Engineer: The target is a YCII-related domain-containing protein from a Planctomycetota bacterium.

Target sequence: MPYFVVTIEYIQDMSVVEEHTPAHRAFSAGLKERGLLLMSGPFNPRTGGMLLLKAESVNDAVAAFEDDPFKKLDIAKYDIREWIPKVGIELFEQ

Starting nanobody, numbered sequentially along the chain: EVQLVESGGGLVQAGGSLRLSCVASGILYRNGAMAWYRQPPGNERDWVATIRGDNTYYADSVKGRFTVSRDNAKNTLYLQMNSLEPEDTATYYCWDDLRNIWGQGTLVTVSS

Folding the sequences together gives this model.
């Protein structure tokens, strides 16, 4: 099953981002419970964040965010790329 | 397991002040965020203030009246509320970003 690196870039003021962060965190926890999200976190400095997904296709990876408050309220821009892990791949293999 | 416990709520006259505390049973990370939200009677939970590292952010309705701060040595988040208005009446909740957990809430009632 393919991996995807998703990056988000905040396009609204940080007070808007902070206001909606708990709802985004709850959404991300839901993706993790469904087995789609492996890990995520903000960049430092906090201009956005990264999510590492496992999905059947790029279209499924895109669709995963349709209920994300940051997507629905246009708080962040999303960039989604399929990622092929090489060095360190043993972390994903059991 | 980390838990958050709010305190300091109560009945106060309009124009008064209160200081809320939120004590964590575990370590608060300096670079993490903590926030205050409030739920007015019969309404949804609204954002009040966030502290992340050294940065603070406020809802427009509380700017200049409320101050969020924390004491990492005491694992405690504070909300100083000044010039209280009846519209500030709500249950106030604290939230920890790192663990995505909420406290139980503390009721603030502002009488006119």
């Amino acid at each position: 099953m393919p991996y995807f690196v998703v990056t988000i870039e905040y396009i609204q003021d940080m007070s808007v981002v902070e206001e909606h962060t708990p709802a985004h965190r709850a959404f991300s926890a839901g993706l993790k419970e469904r087995g789609l999200l492996l890990m995520s976190g903000p960049f430092n400095p906090r201009t956005g964040g990264m999510l590492l997904l496992k999905a059947e296709s790029v279209n499924d990876a895109v669709a995963a965010f349709e209920d994300d408050p940051f997507k629905k309220l246009d708080i962040a821009k999303y960039d989604i790329r399929e990622w092929i892990p090489k060095v360190g791949i043993e972390l994903f293999e059991q | 397991e980390v838990q958050l416990v709010e305190s300091g709520g109560g009945l106060v006259q309009a124009g008064g002040s209160l200081r809320l505390s939120c004590v964590a049973s575990g370590i608060l990370y300096r670079n993490g965020a903590m926030a205050w939200y409030r739920q007015p009677p019969g309404n949804e939970r609204d954002w009040v203030a966030t502290i992340r590292g050294d940065n603070t952010y406020y809802a427009d309705s509380v700017k200049g009246r409320f101050t969020v701060s924390r004491d990492n040595a005491k694992n405690t988040l504070y909300l100083q509320m000044n010039s209280l208005e009846p519209e500030d009446t709500a249950t106030y909740y604290c939230w920890d970003d790192l663990r995505n957990i909420w406290g139980q809430g503390t009721l603030v009632t502002v009488s006119s």

Analyst: All structures and binding outcomes here are computed from modelled interfaces, not measured.

Engineer: Will T50E/Y57L, both in CDR2, let the binder engage the target more strongly?

Analyst: No, less strongly, by prediction. The binder's T50 rests against target E18, and its Y57 covers target M14, S15 and E18. Glutamate at 50 forms a salt bridge with target R46 but brings a like charge near E18, while leucine reaches only M14. The binder's R52 also stops packing against E18. Repulsion and lost coverage could both contribute.

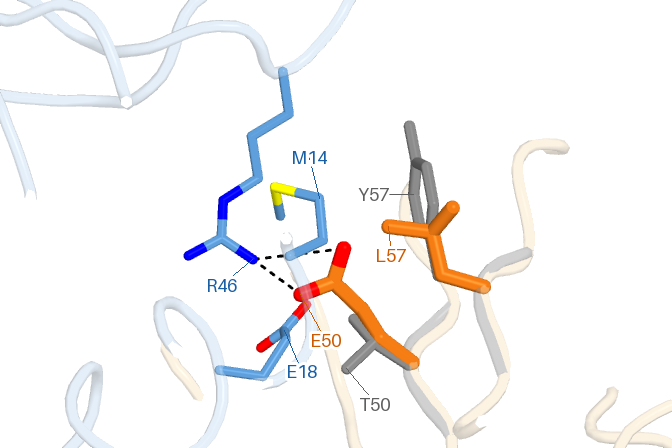
T50E/Y57L near target M14, E18 and R46, with old side chains gray, new ones orange and target residues blue. These views use one predicted model apiece and draw its polar contacts as dashes; a bond that most other predictions lack is treated as absent in the text.

Engineer: Following D97Y/L98R in CDR3, how does the binder compare with the starting design?

Analyst: It is predicted to bind far worse. Originally both binder residues hydrogen-bond to target R25 through their backbones, and D97 adds a salt bridge. The variant has no reliable modelled placement. Removing a negative charge and adding a positive one near an arginine is a plausible cause.

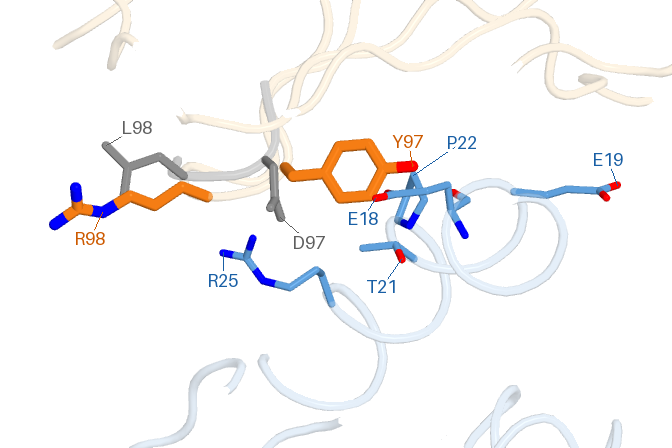
D97Y/L98R with target E18, E19, T21, P22 and R25.

Engineer: Is Y57N, in CDR2, worth pursuing for binding?

Analyst: No, modelled binding is worse. The pose is too uncertain to read new contacts, but small, polar asparagine probably cannot replace a tyrosine ring lying across the target's helical M14, S15 and E18.

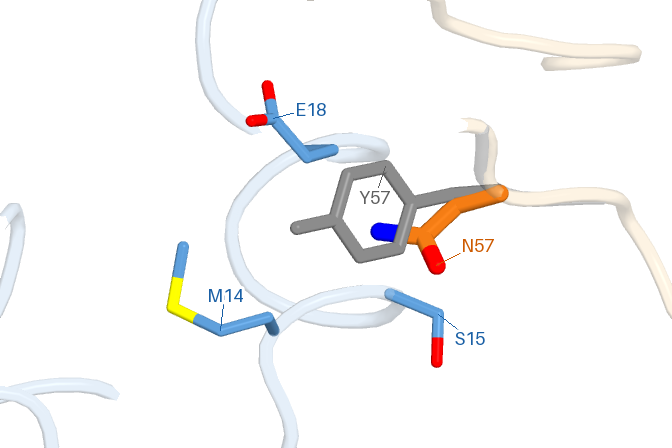
Y57N with target M14, S15 and E18.

Engineer: In what direction, if any, would N31K/N100S move binding?

Analyst: Upward, in the predictions. Binder position 31, in CDR1, has no consistent target contact with either residue. In CDR3, N100 lies against target R25, which serine only grazes. The backbone hydrogen bonds from binder D97 and L98 to R25 disappear, and binder R52 comes near that like charge. These contacts don't explain the gain, and neither substitution can claim it alone. This becomes the working design.

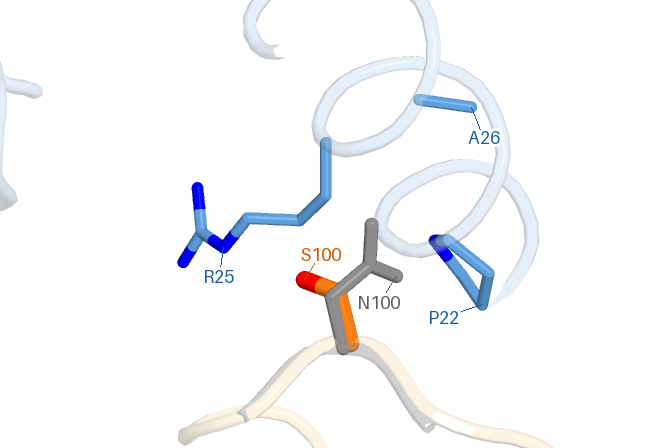
N100S with target P22, R25 and A26.

Engineer: Tell me plainly whether R52N/S100D helps or harms binding.

Analyst: It harms predicted binding severely. The binder's R52, in CDR2, packs against target E18 and R46 and forms a salt bridge with E18, whereas its S100 only brushes target R25. No dependable pose emerges for the variant. Losing the bridge is a likely cost, though the aspartate may contribute.

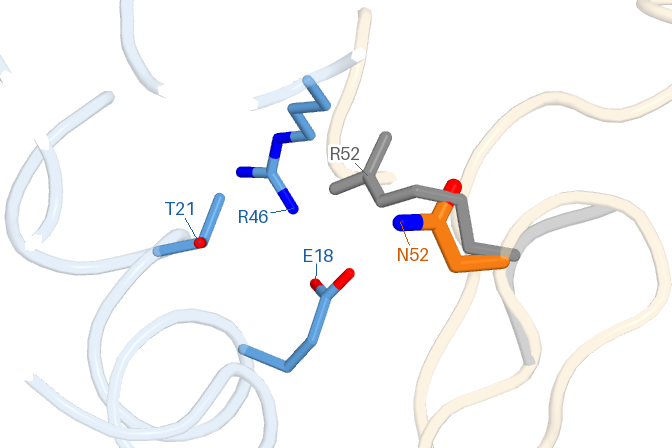
R52N with target E18, T21 and R46.

Engineer: Is binding impaired by A33R/S100D?

Analyst: Yes, it is expected to be badly impaired, and the variant's placement is unresolved. The binder's A33, in CDR1, has no regular target contact, so a long arginine might crowd its surroundings. Aspartate at 100 might seem suited to nearby target R25, but both variants carrying it fare poorly, and neither isolates it.

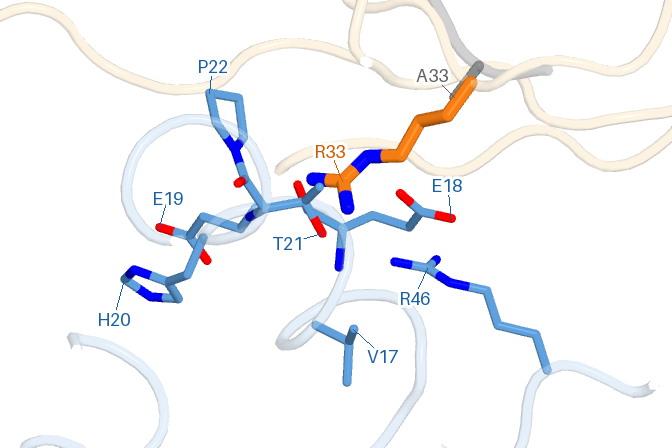
A33R with target V17, E18, E19, H20, T21, P22 and R46.

Engineer: Will W95F, in CDR3, give a stronger hold on the target?

Analyst: No, the computed hold is much weaker. The binder's W95 spans T21, P22 and R25 on the target helix, and with phenylalanine the model finds no convincing pose. Aromatic character alone seems insufficient: this patch probably needs tryptophan's larger double ring.

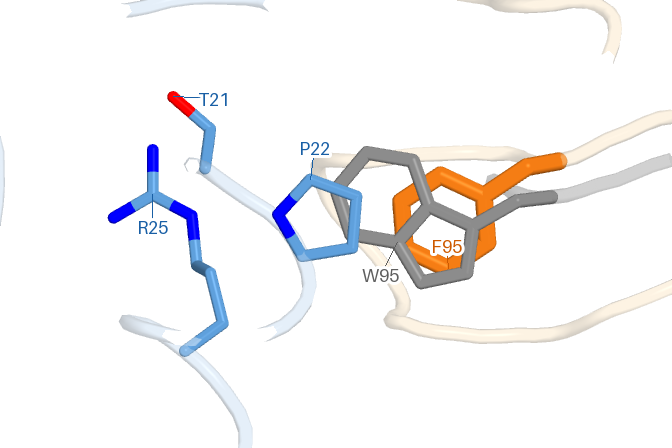
W95F with target T21, P22 and R25.

Engineer: With T50K/D97L, how does the binder compare with the working design?

Analyst: It is predicted to bind far worse. Binder T50 sits against target E18, and binder D97 pairs with target R25. Lysine could in principle attract E18 but may be too long here, while leucine cannot form a salt bridge. With the new pose uncertain, both reasons are inferences.

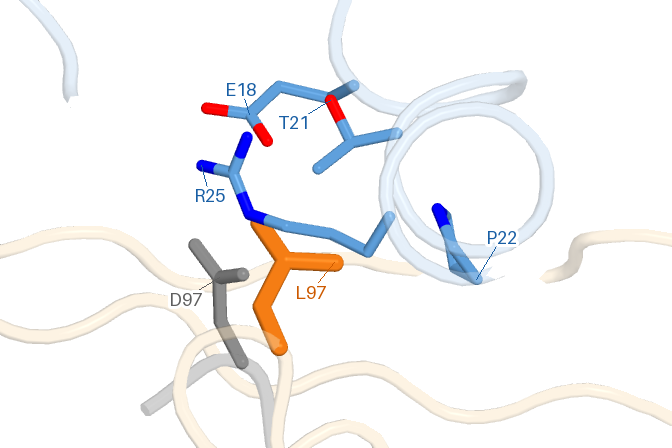
D97L with target E18, T21, P22 and R25.

Engineer: Is T50N/D97H worth pursuing?

Analyst: No, modelled binding is far worse, without a trustworthy pose. Both new side chains can form hydrogen bonds, but asparagine lacks threonine's branched shape against target E18, and histidine offers no negative charge to target R25. Either difference could matter.

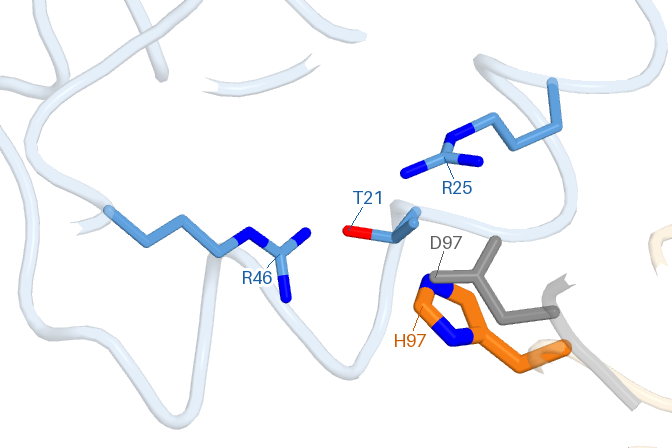
D97H with target T21, R25 and R46.

Engineer: Which way, if any, would A33G in CDR1 move binding?

Analyst: Upward, as computed. Neither alanine nor glycine at this binder position contacts the target consistently, so the contacts offer no explanation. Removing the methyl group may free some room or let the backbone adjust. A33G joins the working design.

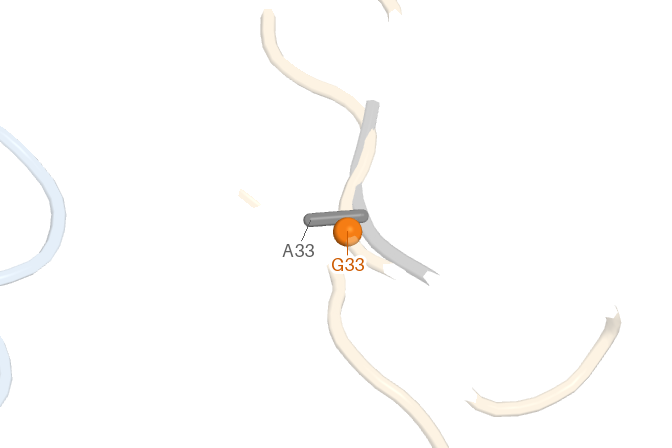
A33G, with no target residue close enough to be drawn.

Engineer: Does T50A, in CDR2, help or harm?

Analyst: It harms predicted binding greatly. Alanine still lies against target E18, as threonine does, so no lost partner accounts for the drop. Threonine's particular shape or its hydroxyl may support the fit around it.

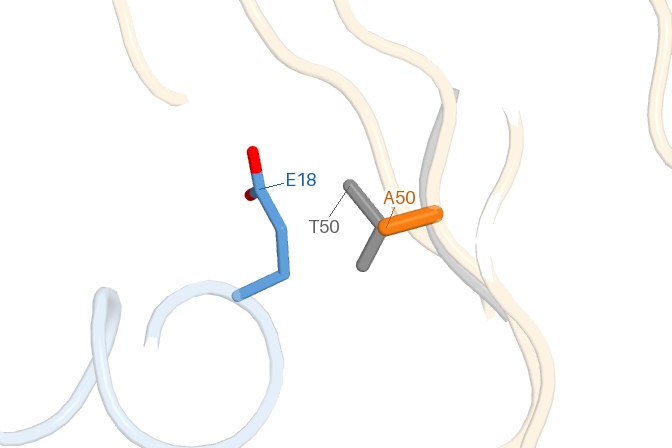
T50A with target E18.

Engineer: Is binding impaired by L98D/R99F in CDR3?

Analyst: Not at all; it is predicted to be enhanced. Neither binder position keeps a target contact before or after, so the cause is unclear. The pair makes the loop more negative, which might suit nearby target R25, or it may alter the loop's shape. Both substitutions enter the working design, their shares unknown.

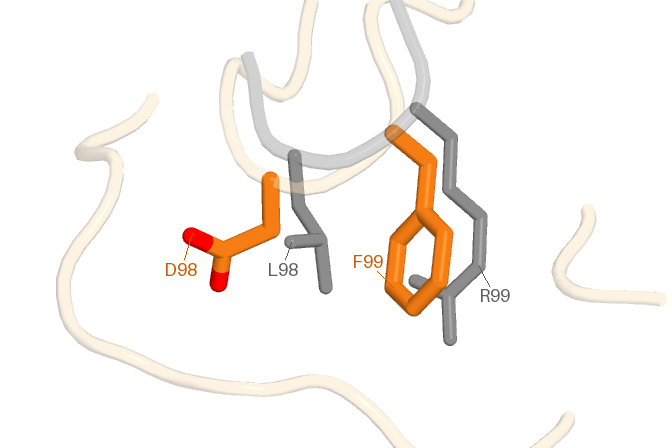
L98D/R99F, with no target residue close enough to be drawn.

Engineer: Will Y57N strengthen engagement in the present working design?

Analyst: No, computed engagement is far weaker. Tyrosine covers target M14, S15 and E18, but asparagine just skims M14. The binder's R52 loses its packing and salt bridge with E18. In the binder's framework, Y37 switches its hydrogen bond from the backbone of target E19 to that of E18, and D46 nears the like charge of E19. The ring therefore seems to help position the wider interface.

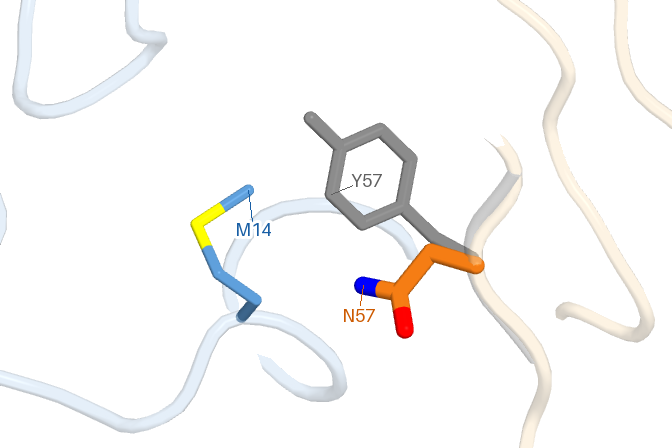
Y57N with target M14.

Engineer: Following G33A/D98F, how does binding compare with the working design's?

Analyst: It is expected to be far worse. In CDR1, the restored alanine lightly touches target E18, where glycine has no lasting contact. In CDR3, position 98 loses its charge and still has no stable target partner. Undoing A33G plausibly costs something, but these small contact changes don't explain so large a drop.

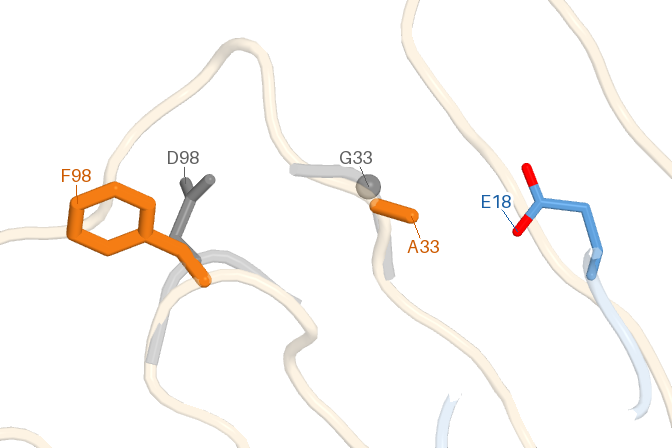
G33A/D98F with target E18.

Engineer: Is T50F/Y57H, in CDR2, worth pursuing for binding?

Analyst: No, predicted binding is far worse, and the pose is unreliable. Phenylalanine may be too bulky where threonine meets target E18. Histidine keeps a ring at 57, but a smaller, more polar one that may cover target M14, S15 and E18 poorly.

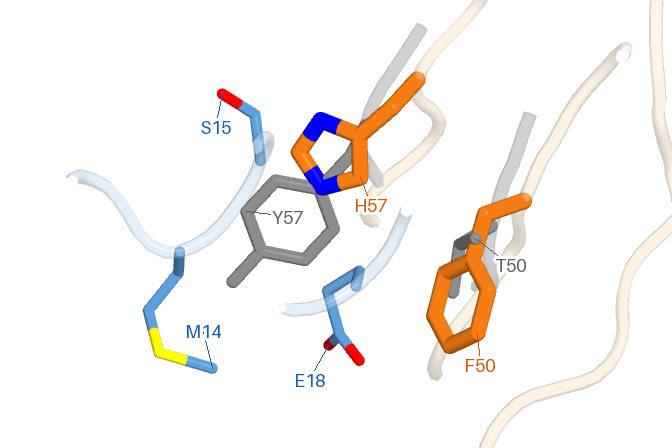
T50F/Y57H with target M14, S15 and E18.

Engineer: In what direction would R52N alone move binding?

Analyst: Sharply downward, in the model. Asparagine in this CDR2 position hydrogen-bonds to target E18, but gives up arginine's salt bridge with it and the packing against E18 and target R46. It also removes a like charge near R46, which apparently falls well short of compensating.

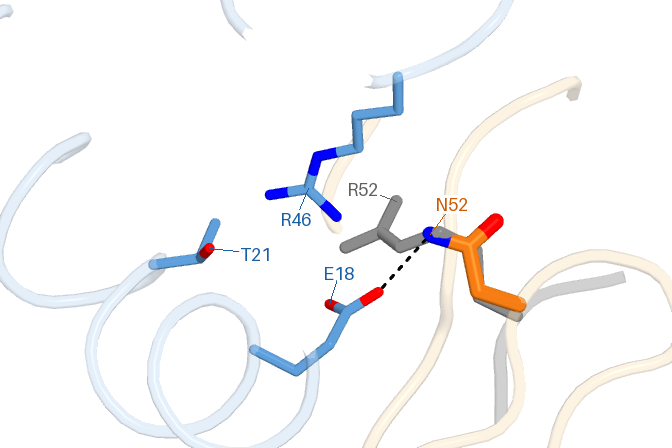
R52N with target E18, T21 and R46.

Engineer: Which design comes out best overall?

Analyst: The working design carrying N31K/A33G/L98D/R99F/N100S. It is predicted to bind far better than the start, and its interface is modelled with confidence.

Its sequence: EVQLVESGGGLVQAGGSLRLSCVASGILYRKGGMAWYRQPPGNERDWVATIRGDNTYYADSVKGRFTVSRDNAKNTLYLQMNSLEPEDTATYYCWDDDFSIWGQGTLVTVSS

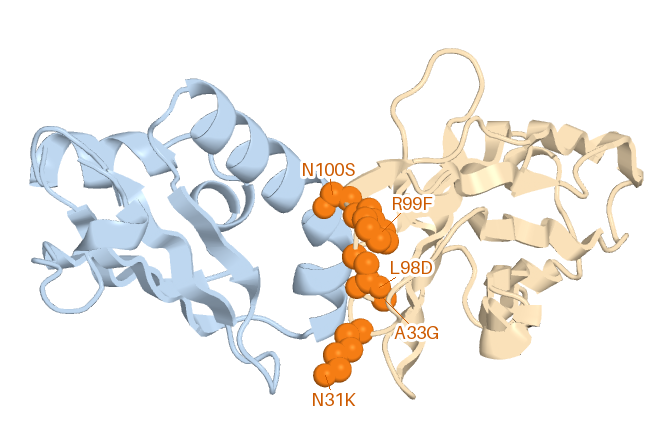
The whole final complex, with the target pale blue, the binder pale orange and side chains that differ from the start as orange spheres.

Engineer: What does this target want from a binder?

Analyst: The predictions favor broad aromatic side chains against its helical surface, supported by complementary charges. The binder's Y57 covers target M14, S15 and E18, and its W95 covers T21, P22 and R25. Its R52 supplies a positive charge for target E18, with compact T50 alongside. Its D97 supplies a negative charge for target R25, though it is only ever replaced in pairs of substitutions.

The binder's framework contributes too, although these positions are never varied: Y37 hydrogen-bonds to the backbone of target E19, Y37 and W102 lie against P22, and W47 meets S15 and E19.

The predicted gains come from loop positions with little or no direct contact: glycine at binder position 33 and the pairs K31/S100 and D98/F99. The predictions favor exploring such peripheral positions, and disfavor shrinking the rings at 57 and 95, removing either salt bridge or replacing threonine at 50.